# Nanobody variants against thiamine diphosphokinase

The target is a bacterial thiamine diphosphokinase: MSNVDGIKKQYKFLKNALIVCNGNPPPKDLLYQLWEKTTYHVAADGGANILAKNKYMPDAVVGDFDSLTSKTRDKMPNSKFLHIPEQDTNDADKAVRHCLELGFKEIHLLSADGGRQDQFLSGLEILFKYSEYARLISWTQIERMEFINRNWKEKIKPGTILSILPIFGAAEGIVTKGLKYELNNQNLIPGKIPSGVSNLVVSNHVSVNIKKGKLLLLVQHEAL

The starting nanobody, numbered sequentially along its chain, is: EVQLLESGGGEVQPGGSLRLSCAASGFTFSDYSMSWYRQAPGKQREWVSVISKLGIIIYAESVKGRFTISRDNAKNTLYLQMSSLRAEDTAVYYCVRPFISSPSTNLENKDYWGQGTLVTVKP

Co-folded model of the target and the binder:
């Protein structure tokens, strides 16, 4: 986890957190794997309905509760309901801030995608905004997404589809290894070629080094 | 200026109890989550417990059931009640305001740490 490596060297952190949002329902196996991998579980508003349907009880439910059913509340007698009526931020933002203030440095988001495209784009802004403070990974039905800066590397199965995108600004001085279409001290610029879409992992290790800026990393799921 | 001043450390026998306090000033205490960390001799700092501004409490597994974190917002004071103390609990204990603890959408850019208070559990 390159984005927070320096911070980790000074402290032992809490284990990681999971936030379930009110978007597309996740694959059941993905929900199970992330639930078991994480030690603190949060529902962002109507995400509690998804958890209730799948018979999970989160540690906390965060939001203004407009999308929450009474049946869901009844299934969660031990959950903390944290009403945050602020209208300046959405419930996913509130849930991320809650986890950050508890000291979590790795936060997984499920069901932050789906339906309205303005909500999806707002979710990308949340990942970008908080990427300097923790590793935030959003999971969809087929991909995981996170912002990377500086130096990133990971073991990824060859044949996996991987994209690196300059969504919120140019990324400069990019060097990649382990991809079919390598960048060698090149830039990715919003709206310009090369686009960074649909690259292919060809080595067991993939690395991306960035001199300046951030890239949105999208990786096809390994566990599905 | 943010200031955090720990007190209540000292020597104690195994199985004994101590109550640590942290007097906070220079910020609106009730708006922030607060944490305890500790550092044993020759080891890295480790997290002990957190209490959120909204009352969520989490403990490290090593202290769960023995330590109780609490806060008094009227007195701007964070507490750690330690019981059933063991030799491995010997450490300097730090009061911490995490860098992400404000209700604002603007993020703080650093943690604030007290100077610590020594707890020694004698063999």
């Amino acid at each position: 986890m390159s984005n927070v490596d320096g911070i980790k060297k000074q402290y032992k952190f809490l284990k990681n957190a999971l936030i379930v949002c009110n978007g597309n329902p996740p694959p059941k196996d993905l929900l199970y794997q992330l639930w078991e991998k994480t030690t603190y579980h949060v529902a962002a508003d109507g995400g509690a309905n998804i958890l209730a349907k799948n018979k999970y009880m989160p540690d906390a439910v965060v939001g203004d509760f407009d999308s929450l059913t009474s049946k869901t509340r009844d299934k969660m007698p031990n959950s903390k309901f944290l009403h945050i009526p602020e209208q300046d931020t959405n419930d996913a933002d509130k849930a991320v801030r809650h986890c950050l203030e508890l000291g979590f440095k790795e936060i997984h988001l499920l069901s932050a995608d789906g339906g309205r495209q303005d909500q999806f784009l707002s979710g990308l802004e949340i990942l970008f905004k908080y990427s300097e403070y923790a590793r935030l990974i959003s999971w969809t039905q087929i991909e995981r997404m996170e912002f990377i800066n500086r130096n990133w590397k990971e073991k990824i199965k060859p044949g996996t589809i991987l994209s690196i995108l300059p969504i919120f600004g140019a990324a400069e001085g990019i060097v990649t290894k382990g991809l079919k279409y390598e960048l060698n001290n090149q830039n990715l610029i919003p709206g310009k070629i090369p686009s960074g879409v649909s690259n292919l992992v060809v080595s067991n290790h993939v690395s991306v080094n960035i001199k300046k800026g951030k890239l949105l990393l999208l990786v096809q799921h390994e566990a599905l | 200026e943010v200031q955090l001043l720990e007190s209540g450390g000292g020597e104690v026998q195994p199985g004994g109890s101590l109550r640590l306090s942290c007097a906070a000033s220079g910020f609106t205490f009730s708006d922030y989550s607060m944490s305890w960390y500790r550092q044993a001799p020759g080891k890295q700092r480790e997290w002990v417990s957190v209490i959120s501004k909204l009352g969520i409490i989490i403990y490290a597994e090593s202290v769960k059931g023995r330590f109780t974190i609490s806060r008094d917002n009227a007195k701007n004071t964070l507490y750690l009640q330690m019981s059933s103390l063991r030799a491995e609990d010997t450490a300097v204990y730090y009061c911490v305001r995490p860098f992400i603890s404000s209700p604002s959408t603007n993020l703080e850019n650093k943690d604030y740490w007290g100077q610590g208070t020594l707890v020694t559990v004698k063999p």

All structures and binding outcomes here are computed predictions, not measurements.

## CDR3 and CDR1 along the target's helices

Phe99→Arg + Pro103→Asn is predicted to be unfavorable. In the starting nanobody, Phe99 of CDR3 rests against target Lys105 and Tyr133, while Pro103 only grazes target Glu86 and Arg97. The variant cannot be placed reliably, so its contacts are unknown. Putting a positive charge beside a lysine may hurt, but neither mutation is tested alone. The starting design remains the incumbent, the best so far.

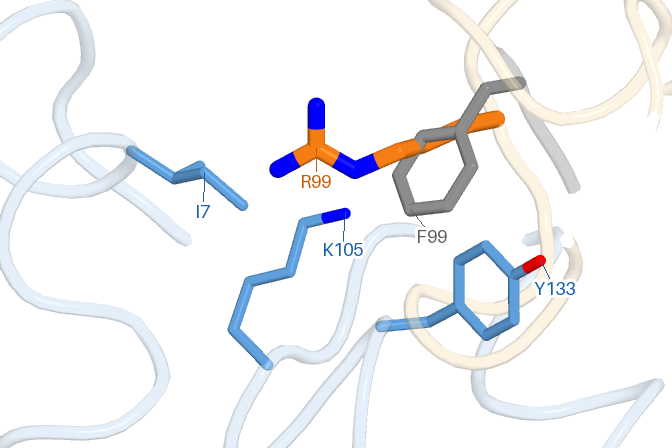
Phe99→Arg laid onto the earlier pose, with the old side chain gray, the new one orange, and target Ile7, Lys105 and Tyr133 blue. Each close-up shows one of several predicted models, with close polar atoms joined by dashes; the discussion ignores those that don't recur across predictions.

Pro103→Val is predicted to outperform the incumbent by a wide margin, and it is carried forward. Valine brushes target Arg97 as lightly as proline does, so local contacts do not explain the gain. Elsewhere some packing is lost, while binder Ser33, Gln44 and Trp47 gain hydrogen bonds to target Glu101, Lys9 and Lys12, respectively. Removing proline's backbone constraint may let CDR3 settle better.

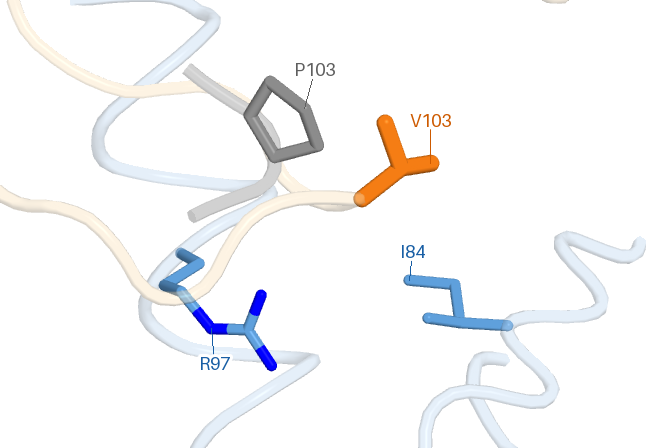
Pro103→Val with target Ile84 and Arg97.

Ser33→Phe + Ser101→Glu is a probable impairment, modelled as large, and is dropped. In the incumbent, Ser33 of CDR1 hydrogen-bonds to target Glu101, and Ser101 of CDR3 lies just within reach of the same residue. No dependable pose emerges for the variant. A phenyl ring could crowd that glutamate, and a second carboxylate could repel it.

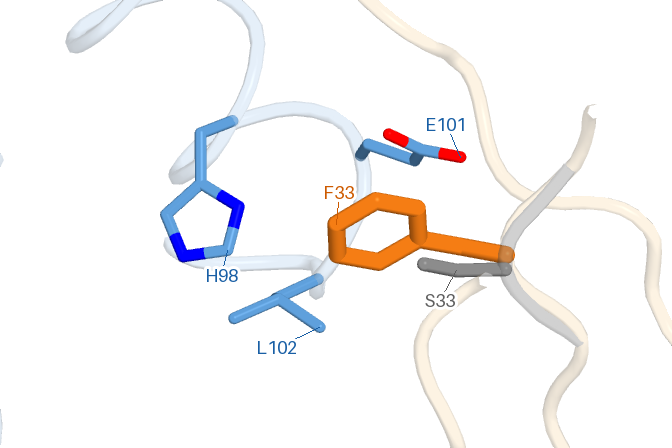
Ser33→Phe laid onto the earlier pose, with target His98, Glu101 and Leu102.

Phe99→His + Ser104→Gln appears to impair predicted binding, so the incumbent stays. Binder Phe99 lies against target Leu100 and Tyr133, whereas histidine keeps only the tyrosine. Binder position 104 retains its backbone hydrogen bond to target Arg97, but framework Gln44 and Trp113 lose contacts. The smaller, more polar ring may cover the hydrophobic patch less well, though glutamine could share the blame.

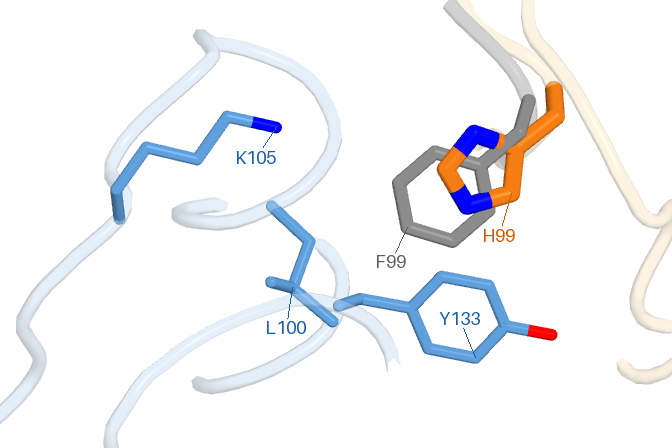
Phe99→His with target Leu100, Lys105 and Tyr133.

Ile100→Leu is computed to be strongly unfavorable and is not kept. Both isomers sit against target Arg97, Leu100 and Glu101. With leucine, however, binder Ser33 loses its hydrogen bonds to target Glu101 and binder Pro98 loses its packing there, even as binder Ile56 gains contacts. Isoleucine branches closer to the backbone, and that shape may hold neighboring residues in place.

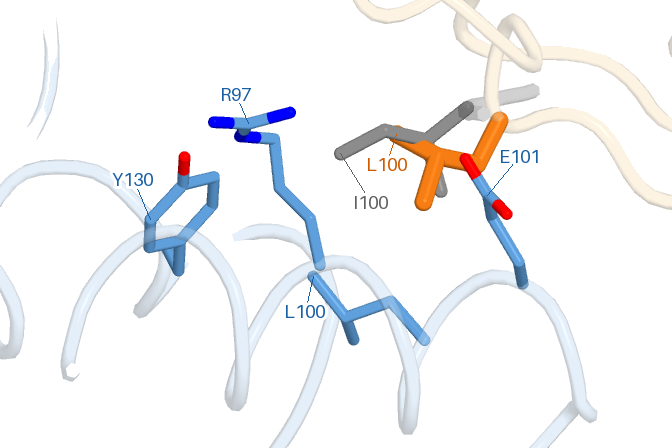
Binder Ile100→Leu with target Arg97, Leu100, Glu101 and Tyr130.

Ile100→Trp + Ser101→Tyr + Ser102→Tyr is expected to fall far short of the incumbent, which stands. This stretch of CDR3 hugs a target helix: Ile100 packs against it, and the backbone of Ser102 hydrogen-bonds to target Arg97 and Glu101. The variant has no trustworthy placement. Three aromatic side chains probably need more room than this close approach allows.

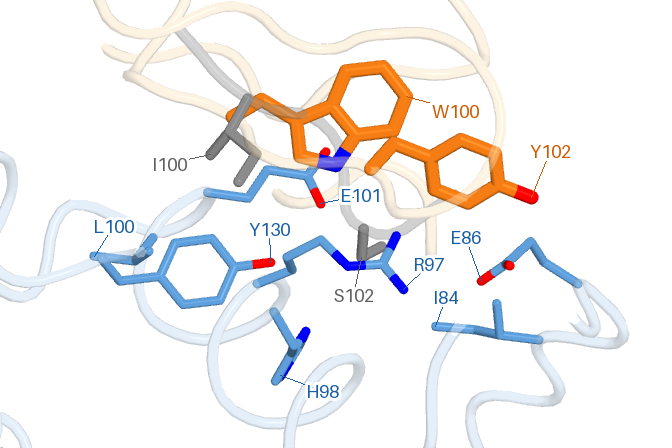
Ile100→Trp + Ser102→Tyr laid onto the earlier pose, with target residues including Arg97, His98, Glu101 and Tyr130.

Val103→Trp is a probable wash in the predictions, so valine stays. Where valine skims target Arg97, tryptophan reaches target Ile84, while binder Leu107 loses contact with target Lys129. The position evidently has room, but a new contact need not bring a net gain. That such different side chains fare alike suggests the earlier benefit comes from removing proline.

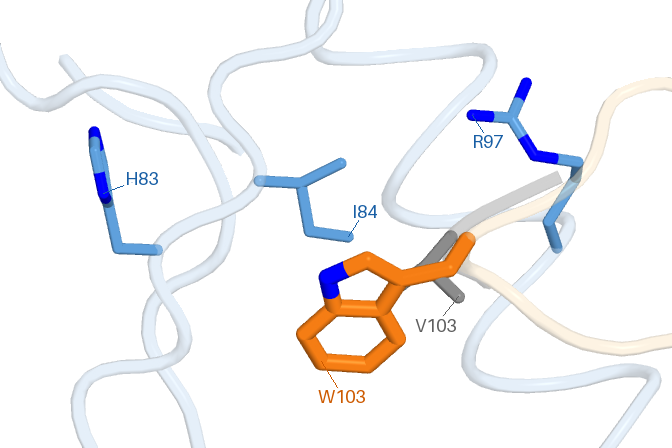
Val103→Trp with target His83, Ile84 and Arg97.

## CDR2's hydrophobic patch and the adjoining helix

Ile58→Trp + Ser104→Glu appears to impair modelled binding severely and is set aside. Ile58 of CDR2 nestles against target Tyr40 and Phe104, and binder Ser104 bonds to target Arg97 through its backbone. The variant's pose is too uncertain to read. Tryptophan may be too large for the aromatic patch, although an effect of the added charge cannot be excluded.

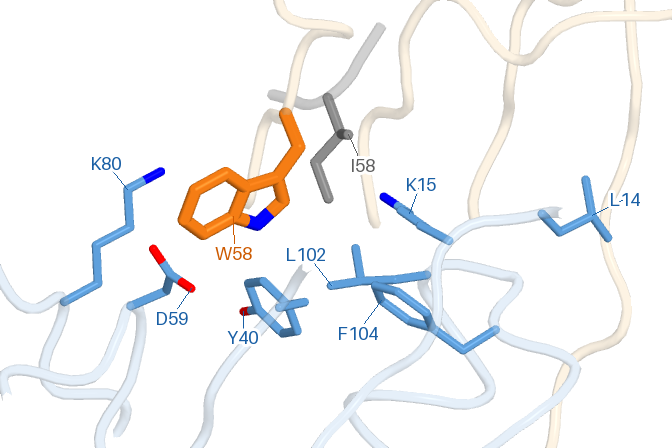
Ile58→Trp with target residues including Leu14, Tyr40, Leu102 and Phe104.

Ser33→Ala + Ser102→Ala is predicted to be favorable and becomes the incumbent. Binder Ala33 gives up serine's hydrogen bonds to target Glu101 but still touches it. Binder Ala102 also loses a side-chain bond to that glutamate, yet keeps its backbone bonds and now packs against target Glu101 as well as Arg97 and His98. The hydroxyls seem dispensable, perhaps because their bonds do not repay the cost of shedding water.

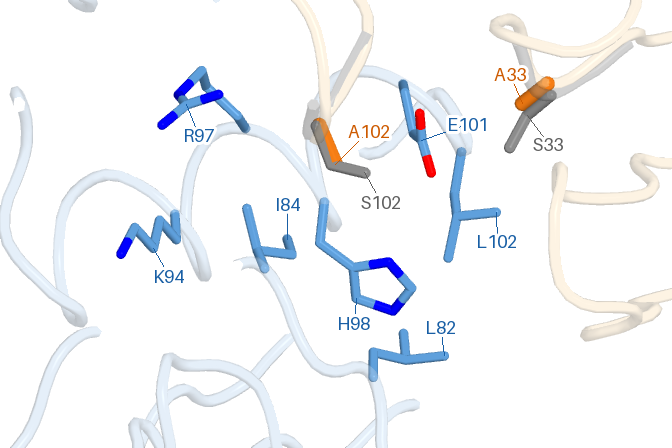
Ser33→Ala + Ser102→Ala with target residues including Arg97, His98, Glu101 and Leu102.

Ala33→Arg + Ile100→Tyr + Ala102→Tyr is computed to underperform the incumbent badly and is discarded. All three original residues press against target Glu101, and every replacement is larger. With no reliable pose for the variant, crowding is only an inference, and no single mutation can be blamed.

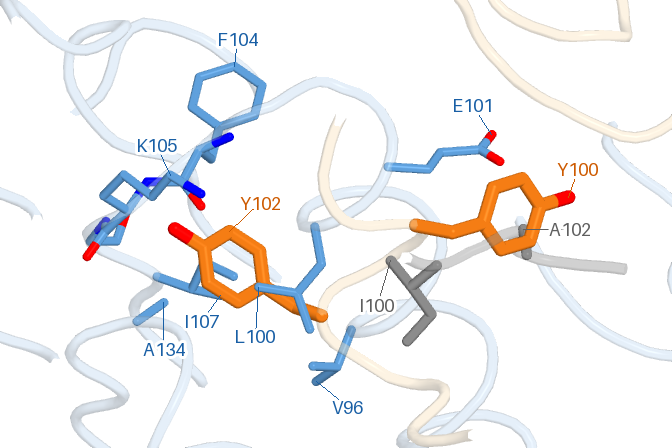
Ile100→Tyr + Ala102→Tyr laid onto the earlier pose, with target residues including Val96, Leu100, Glu101 and Phe104.

Ile56→Val + Ile100→Ala is a probable impairment, predicted to be large, so both isoleucines stay. At binder position 56, valine keeps target Tyr40, Leu82 and His98 and trades Lys80 for Leu102. Binder Ala100 retains only target Leu100, losing Arg97, Glu101 and Tyr130, and binder Ala102 loses its backbone bond to target Arg97. A salt bridge gained between binder Lys53 and target Glu101 does not compensate. The lost CDR3 packing is the likelier cause, though it is not isolated.

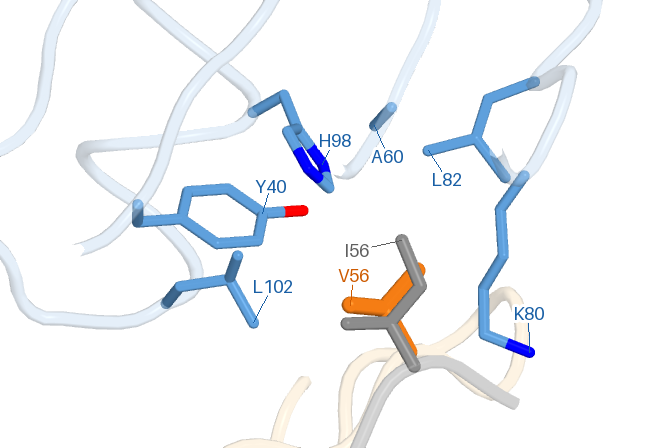
Ile56→Val with target Tyr40, Ala60, Lys80, Leu82, His98 and Leu102.

## Polar contacts around target Glu101 and Arg97

Lys53→Ser + Pro98→Arg + Asn109→Glu appears to improve predicted binding, and all three mutations are carried forward. Binder Lys53 has no lasting partner in the incumbent, whereas serine hydrogen-bonds to target Glu101. Binder Pro98 simply leans on that glutamate, while arginine bonds to the backbone of target Leu100 and Glu101. These lie near a helix end, where exposed carbonyls generally suit a positive donor. Binder position 109 loses a faint touch on target Tyr133. The credit belongs to the set.

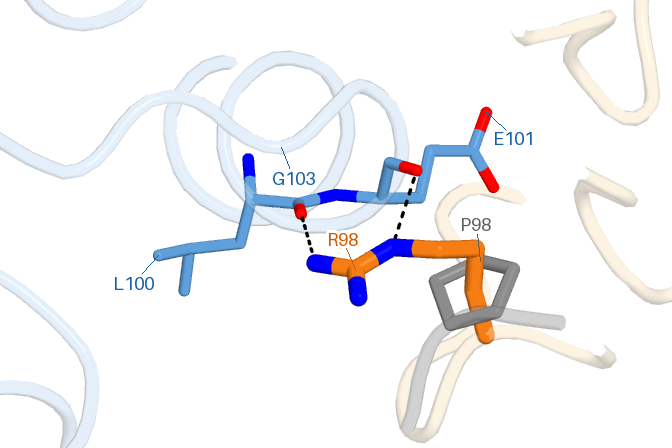
Pro98→Arg with target Leu100, Glu101 and Gly103.

Arg98→Pro + Thr105→Asn has essentially no predicted effect, and the incumbent is retained. Proline exchanges arginine's bonds to the target backbone for packing on target Glu101, and binder Ser53 loses its hydrogen bond. Meanwhile binder Asn105 bonds to and lies against target Arg97, which threonine hardly reaches. The changes may cancel, or neither may matter much.

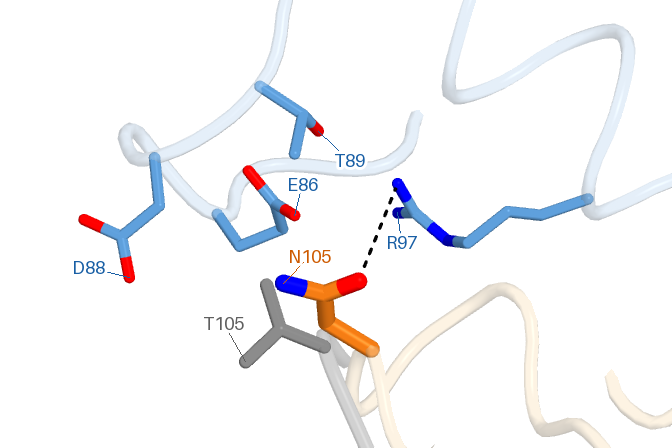
Thr105→Asn with target Glu86, Asp88, Thr89 and Arg97.

Ser53→Arg is modelled to trail the incumbent by a long way, so serine stays. The hydrogen bond to target Glu101 disappears, and arginine finds no stable partner despite its complementary charge. The pose shifts, with binder Leu54 leaving target Ile84 and binder Ile56 leaving target His98 and Leu102. Since earlier incumbents accommodate lysine here, the trouble may be arginine's broad guanidinium group more than its charge.

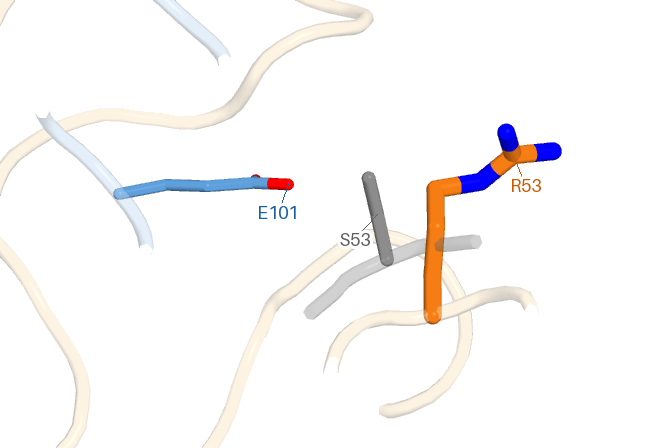
Ser53→Arg with target Glu101.

Ser52→Asn + Arg98→Trp + Phe99→Val is a probable impairment, computed as large, and is not adopted. Binder Asn52 engages target Glu101 and Leu102, which serine only brushes. Binder Trp98 keeps the bond to the backbone of target Glu101 but not Leu100, and binder Val99 still meets target Tyr133. However, binder Ser53 loses its bond to target Glu101, Ile100 its packing there, and Ser104 its backbone bond to target Arg97. Added bulk around the glutamate may displace these neighbors.

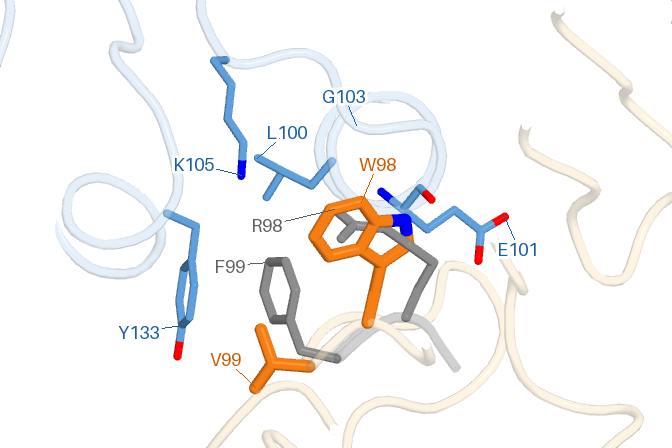
Arg98→Trp + Phe99→Val with target Leu100, Glu101, Gly103, Lys105 and Tyr133.

## The whole interface

The best design overall carries Ser33→Ala + Lys53→Ser + Pro98→Arg + Ser102→Ala + Pro103→Val + Asn109→Glu. It has a confidently modelled interface and is predicted to bind far better than the start.

Its sequence is: EVQLLESGGGEVQPGGSLRLSCAASGFTFSDYAMSWYRQAPGKQREWVSVISSLGIIIYAESVKGRFTISRDNAKNTLYLQMSSLRAEDTAVYYCVRRFISAVSTNLEEKDYWGQGTLVTVKP

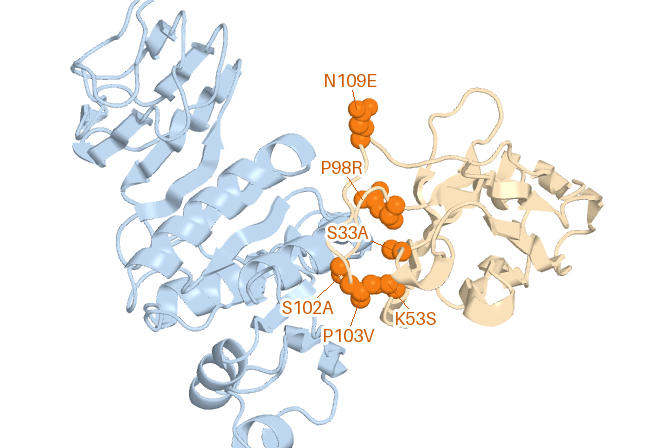
The final complex, with the target pale blue, the binder pale orange, and side chains that differ from the start as orange spheres.

The predictions favor a binder that fits closely along the target helix bearing Arg97, His98, Leu100 and Glu101. On the binder, that means isoleucine at 100, small residues at 33 and 102, and backbone hydrogen bonds from 101, 102 and 104 to target Arg97. Valine or tryptophan serves better than proline at 103. Binder Ser53 and Arg98 supply donors around target Glu101, although a variant with Pro98 and Asn105 does about as well.

Hydrophobic contacts flank this center. Binder Leu54, Ile56 and Ile58 cover target Leu82, Ile84, Leu102 and Phe104, binder Trp47 meets target Leu14, and binder Phe99 and Leu107 lie against target Tyr133. The predictions argue directly against leucine at binder position 100 and arginine at 53. From combined mutations only, they also discourage replacing Phe99, shrinking Ile100, and adding bulk at 33, 58 or 100 through 102.